# Nanobody binding to a bacterial Hsp20 family protein

Target, a bacterial Hsp20 family protein: MRRDRFYFMFEGWPISGEDEAYPLVDLLLTHQEVCLLAEVPGVPRQALDVKIDENHVEIRGRRCEPEFFAKATHFYKLESFYGFFERRIALPVEVEPRDVKVNLCDGVLHIRIPRRRHKVVEIPVK

Starting nanobody: QVQLVESGGGLVQAGGSLRLSCAASGITDITTRLGWYRQAPGKERELVAGIVVGFRVYYYADSVKGRFTISRDNAKNTVYLQMNSLKPEDTAVYYCAATEEGYGVYTYWGQGTQVTVSS

Predicted structure:
Amino acid sequence: MRRDRFYFMFEGWPISGEDEAYPLVDLLLTHQEVCLLAEVPGVPRQALDVKIDENHVEIRGRRCEPEFFAKATHFYKLESFYGFFERRIALPVEVEPRDVKVNLCDGVLHIRIPRRRHKVVEIPVK
Amino acid sequence: QVQLVESGGGLVQAGGSLRLSCAASGITDITTRLGWYRQAPGKERELVAGIVVGFRVYYYADSVKGRFTISRDNAKNTVYLQMNSLKPEDTAVYYCAATEEGYGVYTYWGQGTQVTVSS
């Protein structure tokens, strides 16, 4: 099925059809950290905007279409997302945002944030 | 060697605004966390806001979210803290800090700048 190139460039198309949220995100918990992996192929680190608090991560950015799209006369398959995206992800536990570690590798944004540890009050016993 | 110099502190009425500046030099690692901490008399030093230097990753303490904004001017190697809707409880010494991770975690601290918010 051929898609309207103007509509694709103007609005962006979610690939899944059921989930309009991009980027695609894996969210997992280890013993020590919340780990968030966002699939952002073709998006340089300068075009990503990430905001973190104790309970949320918000990811914004834009994936630009390839230059060769402008030369296309026909599109036979259009499965990739292009355009602006924004997701706000609730975290499963409270985190320590000041200890965040970030890496962008092979189009995957890795965000690792240590879990907030609850204070343990111990009463001294002699 | 990392050096951090704060400026922009002062006395302001409640509801007012201030902009703090941190001139940061010697930062070479894009994963360095650069940010603002504050310490009120009798309290522990606490996070206010921060940025990961080479990324557009920003983080805030809940107490300042929506009121304070951290930003960076890469051309001037300067990090800013725009503080709006200031409250008397924001009164503190504000410190710029840079945290680098190599074979161990090391944090560089500025000397601090006083912010006083009057009623």

Every structure here is predicted, and each binding outcome is computed from those models rather than measured.

## CDR1 and CDR3

The first round changes binder arginine 33 to phenylalanine (each chain is numbered sequentially). Arg33 hydrogen-bonds to the target backbone at Arg98 and Val100 and rests against Asp99 and Val100. The predicted grip stays about as it was, so the edit is not kept. Phe33 lies against target Pro97, Arg98 and Val100, perhaps trading hydrogen bonds for packing of similar worth.

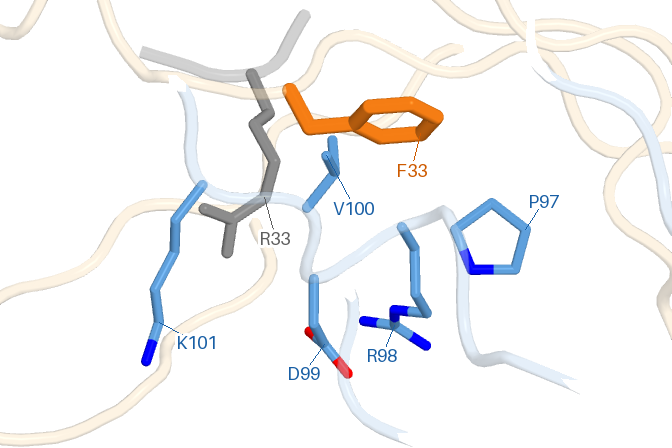
Arginine 33 (gray) to phenylalanine (orange), with target residues Pro97 to Lys101 in blue. Only one of the repeated predictions is pictured each time, with dashes for its possible hydrogen bonds; only those that persist from model to model count as bonds in the text.

Next come threonine 32 to asparagine and tyrosine 103 to arginine, where neither original residue steadily touches the target. Following these edits, the target is predicted to be bound better than by the starting design, and both are carried forward. The new residues make no steady contact either, so the contacts do not explain the gain.

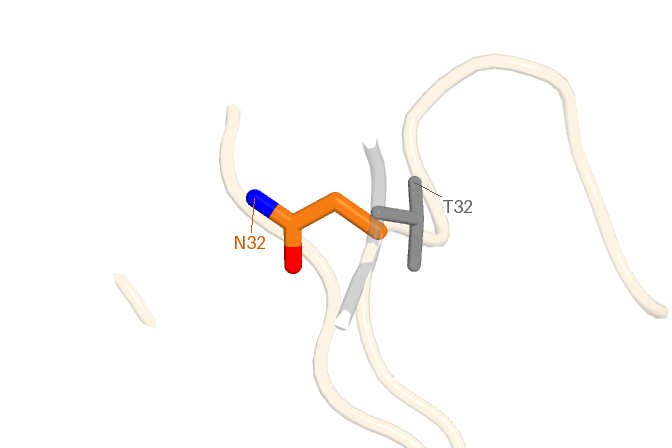
Threonine 32 to asparagine, with no target residue near enough to draw.

## CDR2 along the target's strand

Tyrosine 58 to tryptophan alters a residue whose backbone pairs with target Val50 and Ile52. Introducing it lowers predicted affinity relative to the best design so far. The pairing survives and Trp58 adds contact with target Asp49, so the larger ring may simply fit poorly there.

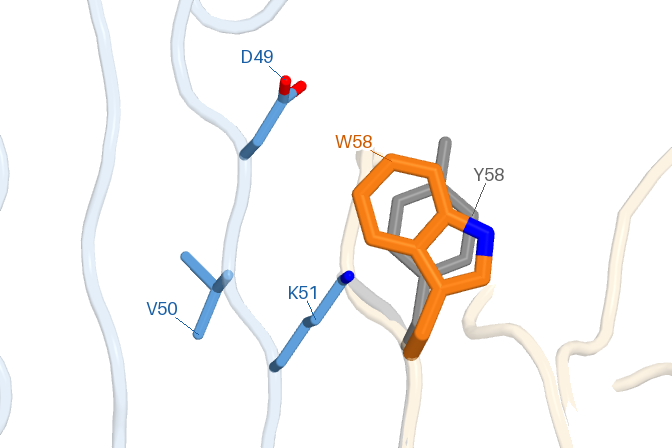
Tyrosine 58 to tryptophan, beside target Asp49, Val50 and Lys51.

Phenylalanine 55 to tryptophan replaces a ring lying against target Arg45, Val102 and Asn103. For predicted binding the edit is beneficial, and it is kept. Trp55 retains those partners and also reaches target Leu104, suggesting that the indole covers this partly hydrophobic patch more fully.

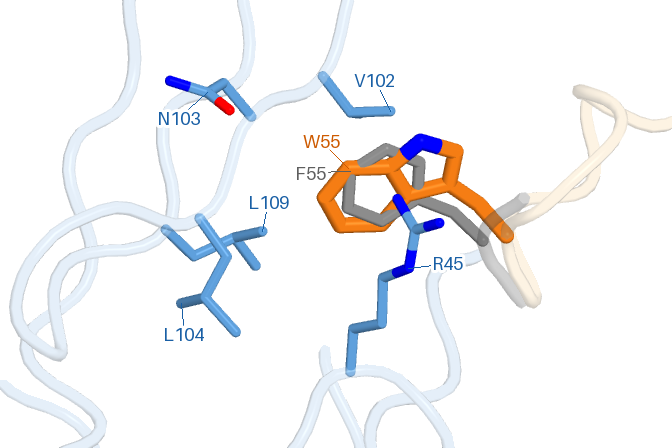
Phenylalanine 55 to tryptophan, among target Arg45, Val102, Asn103 and Leu104.

Glycine 54 to tyrosine is paired with tyrosine 58 to tryptophan. The old residues bond through their backbones, Gly54 to target Arg45 and Tyr58 to target Val50 and Ile52. Against the best design so far, the computed outcome is a large loss. Those bonds persist, and Tyr54 adds packing and a hydrogen bond to Arg45. Trp58 was already unfavorable alone, and losing glycine's flexibility may add strain.

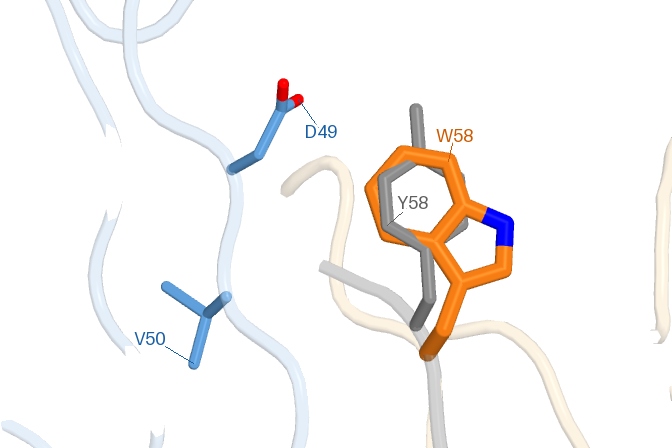
Tyrosine 58 to tryptophan, beside target Asp49 and Val50.

The binder is next altered by two reversions, asparagine 32 to threonine and tryptophan 55 to phenylalanine. Asn32 has no steady partner, while Trp55 touches target Arg45 and Val102 through Leu104. The modelled grip is greatly loosened. Phe55 no longer reaches Leu104, which probably explains part of the loss, though position 32 may contribute.

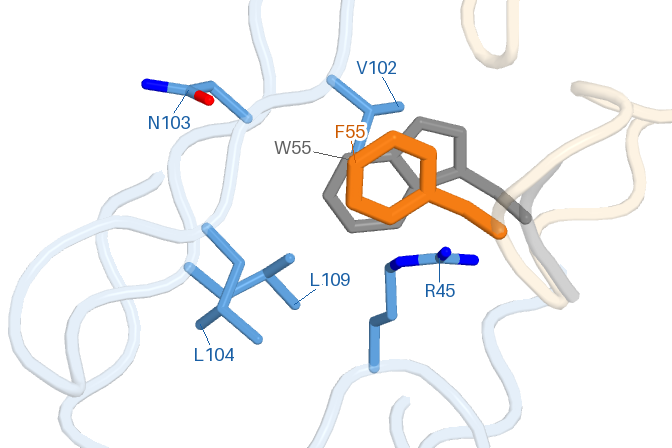
Tryptophan 55 to phenylalanine, among target Arg45, Val102, Asn103 and Leu104.

## The target's Pro97 loop and neighboring strands

Arginine 33 to glutamate comes with tyrosine 59 to isoleucine. Arg33 bonds to the target backbone at Arg98 and Val100, and Tyr59 touches target Ile52, Pro97 and Arg98. The target is expected to be bound about as well as before, and neither edit is kept. Glu33 bonds to the backbone of target Asp99, close to its like charge, while Ile59 meets target Pro97 and Val100. Gains and costs may cancel.

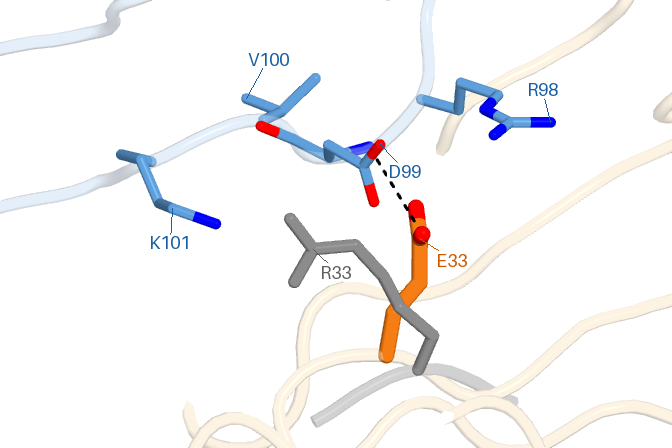
Arginine 33 to glutamate, near target Arg98, Asp99 and Val100.

The next round combines arginine 56 to serine and tyrosine 58 to glutamate. Both old residues pair with the target's backbone, and Arg56 also touches target Gln46 and forms a salt bridge with Asp49. Introducing the edits sharply decreases predicted affinity. No reliable pose emerges, plausibly because the salt bridge is removed just as a negative charge arrives near Asp49.

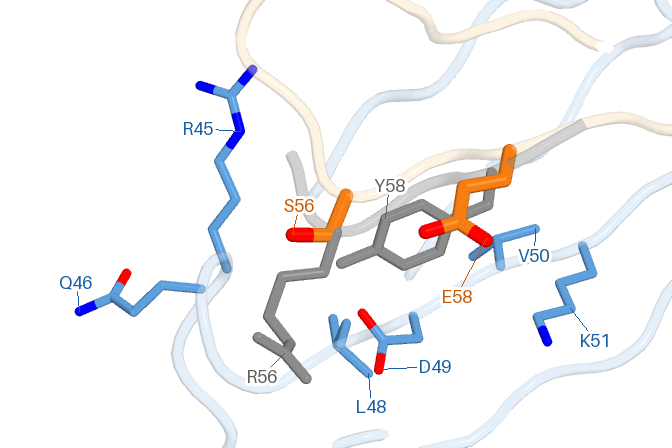
Arginine 56 to serine and tyrosine 58 to glutamate, near target Gln46, Asp49, Val50 and Lys51.

Arginine 33 to phenylalanine returns, now with threonine 99 to valine. Arg33 bonds to the target loop's backbone, while binder Thr99 has no steady contact. For predicted binding the pair is beneficial, and both edits are carried forward. Phe33 rests on target Pro97 and Arg98, Val99 grazes target Arg98 and Asp99, and binder Thr107 gains a hydrogen bond to Arg98. Since Phe33 alone was neutral in the starting design, the two may work together.

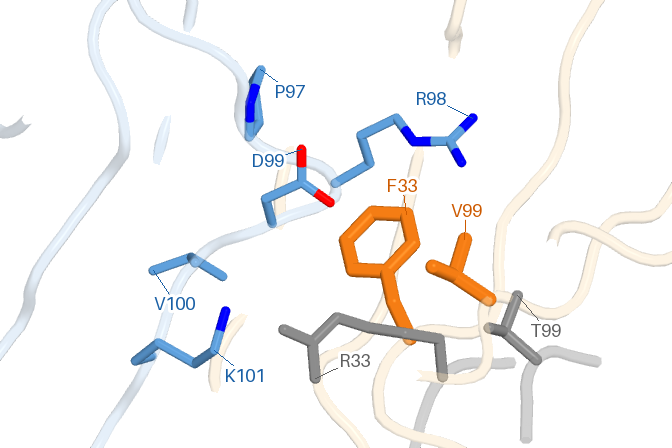
Arginine 33 to phenylalanine and threonine 99 to valine, facing target Pro97 to Lys101.

Tryptophan 55 to glutamate is tried with glutamate 101 to tryptophan. Trp55 covers the patch around target Val102, and binder Glu101 forms a salt bridge with target Lys101. Compared with the best design so far, the predicted outcome is a large loss. The model cannot place the binder with confidence, perhaps because aromatic packing and a charge pair vanish together.

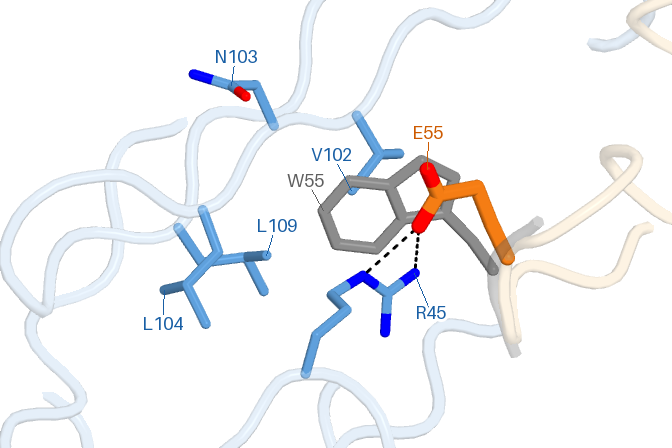
Tryptophan 55 to glutamate, near target Arg45, Val102 and Leu104.

The binder is then altered by tyrosine 58 to histidine and valine 105 to leucine. Tyr58 pairs with the target strand, and Val105 only brushes target Asp99. The predicted grip is about unchanged, and neither edit is adopted. His58 preserves the backbone bonds, while Leu105 makes fuller contact with Asp99, apparently to little effect.

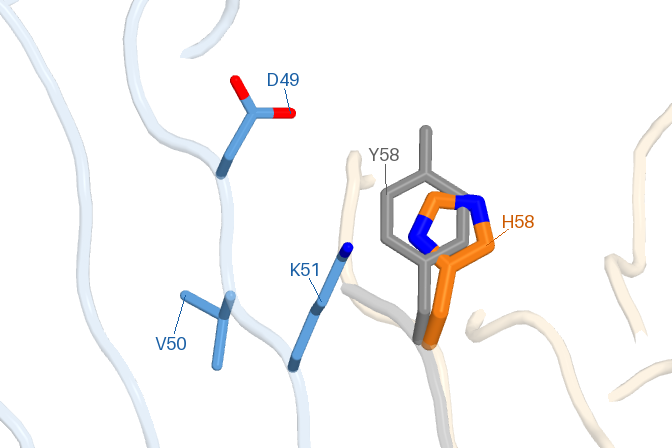
Tyrosine 58 to histidine, beside target Asp49, Val50 and Lys51.

## The hydrophobic surface around target Ile52

Valine 57 to isoleucine accompanies tyrosine 59 to tryptophan. Val57 sits against target Val50 and Val102, and Tyr59 against target Ile52, Asp53 and Pro97. Following these edits, the target is predicted to be bound far worse. Ile57 adds target Ile52 and Trp59 adds target Glu54 and Val95, but binder Tyr37 and Asp62 lose hydrogen bonds to target Arg98 and Glu54, respectively. The extra bulk may push the framework out of position.

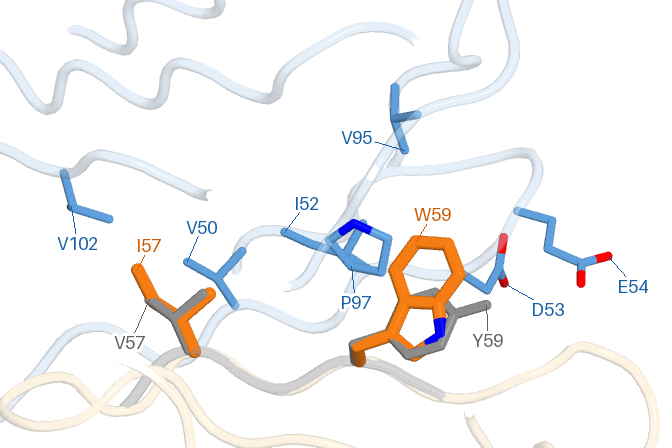
Valine 57 to isoleucine and tyrosine 59 to tryptophan, among target Val50, Ile52, Pro97 and Val102.

Binder valine 52 to tyrosine changes a residue in light contact with target Val100 and Val102. Introducing it decreases computed affinity. Tyr52 meets target Ile52, Pro97 and Val100 and bonds to the Pro97 backbone. However, binder Phe33 loses Pro97 and the same framework hydrogen bonds disappear, again suggesting crowding.

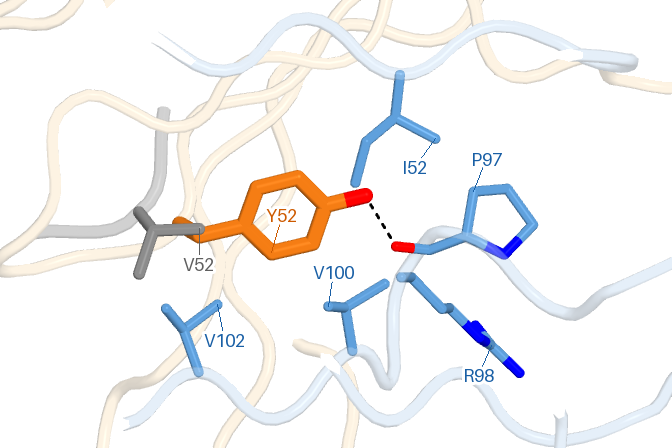
Binder valine 52 to tyrosine, among target Ile52, Pro97 and Val100.

Valine 57 to glutamate is combined with valine 99 to aspartate. Val57 contacts target Val50 and Val102, while Val99 skims target Arg98 and Asp99. For predicted binding the pair is highly detrimental. There is no dependable pose to inspect, but burying a carboxylate among valines is likely costly, and the new aspartate may repel the target's Asp99.

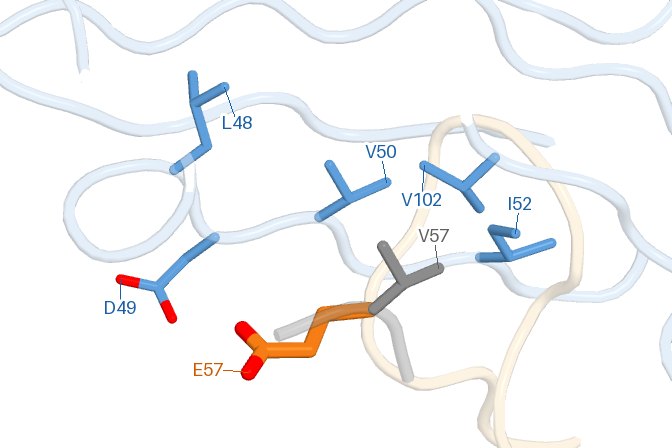
Valine 57 to glutamate, laid onto the earlier design's pose, near target Val50, Ile52 and Val102.

## Aromatic positions in CDR1 and CDR2

Tyrosine 58 to phenylalanine takes the hydroxyl off a residue paired with target Val50 and Ile52. Against the best design so far, the predicted outcome is a wash, and tyrosine stays. The backbone bonds remain, so the hydroxyl seems dispensable.

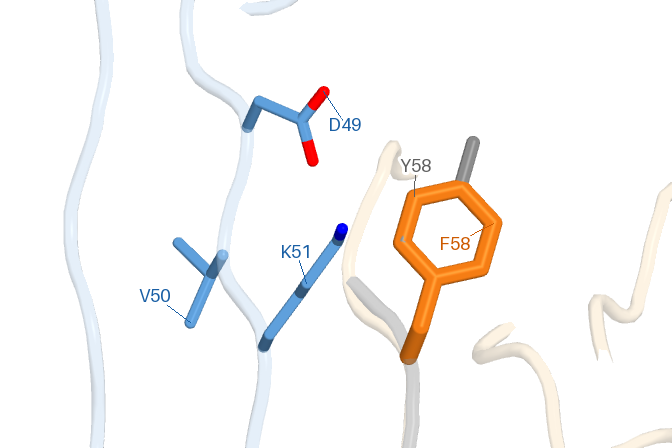
Tyrosine 58 to phenylalanine, beside target Asp49, Val50 and Lys51.

Phenylalanine 33 to glutamate alters the binder where it rests on target Pro97 and Arg98. Its modelled grip is thereby loosened. Glu33 bonds to the backbone of target Asp99 but sits near its negative charge, and binder Thr107 loses its bond to Arg98. Lost packing and repulsion probably both matter, although glutamate was tolerated in place of arginine alongside Ile59.

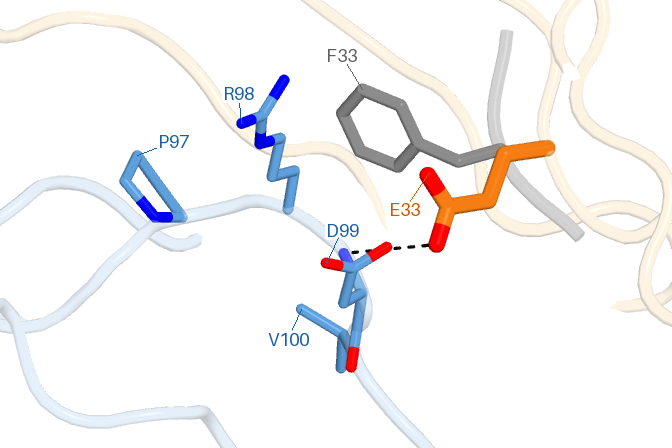
Phenylalanine 33 to glutamate, facing target Pro97 to Val100.

Tryptophan 55 to tyrosine is joined by tyrosine 58 to glutamine. Trp55 touches target Arg45 and Val102 through Leu104, and Tyr58 pairs with the target strand. Following these edits, the target is expected to be bound worse. Tyr55 exchanges packing against Leu104 for a hydrogen bond to its backbone, and Gln58 keeps the pairing. Either the smaller ring at 55 or the missing ring at 58 could be responsible.

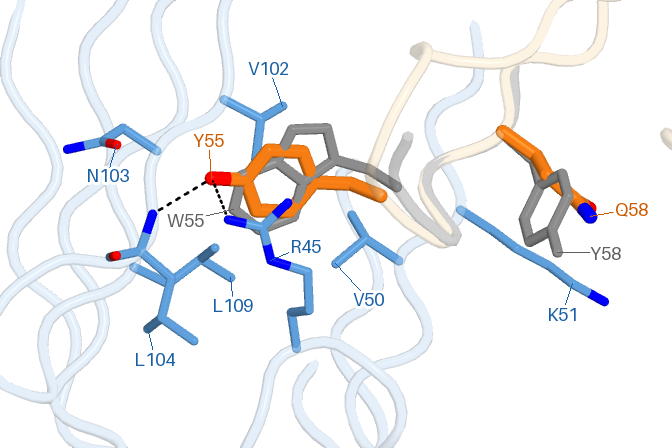
Tryptophan 55 to tyrosine and tyrosine 58 to glutamine, near target Arg45, Val50, Lys51 and Leu104.

## The whole interface

The best design overall carries Asn32, Phe33, Trp55, Val99 and Arg103, and is predicted to bind far better than the starting nanobody.

Final sequence: QVQLVESGGGLVQAGGSLRLSCAASGITDITNFLGWYRQAPGKERELVAGIVVGWRVYYYADSVKGRFTISRDNAKNTVYLQMNSLKPEDTAVYYCAAVEEGRGVYTYWGQGTQVTVSS

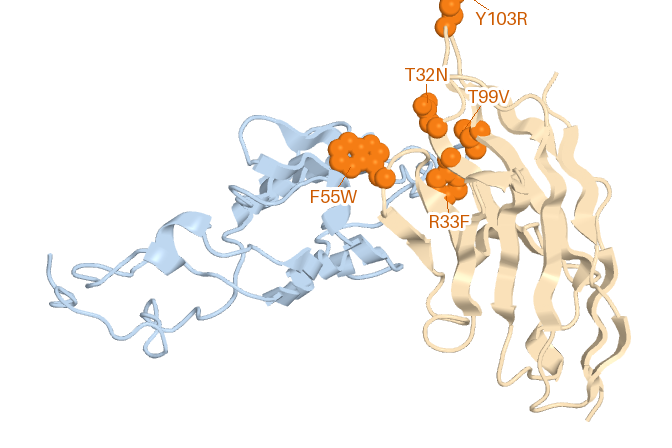
The final complex, with the target pale blue, the binder pale orange and the changed side chains as orange spheres.

The predictions favor a binder whose backbone at positions 56, 58 and 60 pairs with target Val50 and Ile52. Around that pairing, they favor tryptophan at 55 to reach target Leu104, and retaining glycine at 54, arginine at 56 opposite target Asp49, a small hydrophobic residue at 57 and a single aromatic ring at 58. Near the target's Pro97 loop, they favor Phe33 together with Val99, and keeping Glu101 opposite target Lys101. Binder Asn32 and Arg103 are favored as a pair, despite making no steady contact.

They disfavor tyrosine at binder position 52, tryptophan at 58, and enlarging 57 and 59 together. Every variant with an acidic residue at 55, 57 or 58 is predicted to bind far worse, although each also carries a second edit. Added contacts alone are a poor guide, especially when they displace existing ones.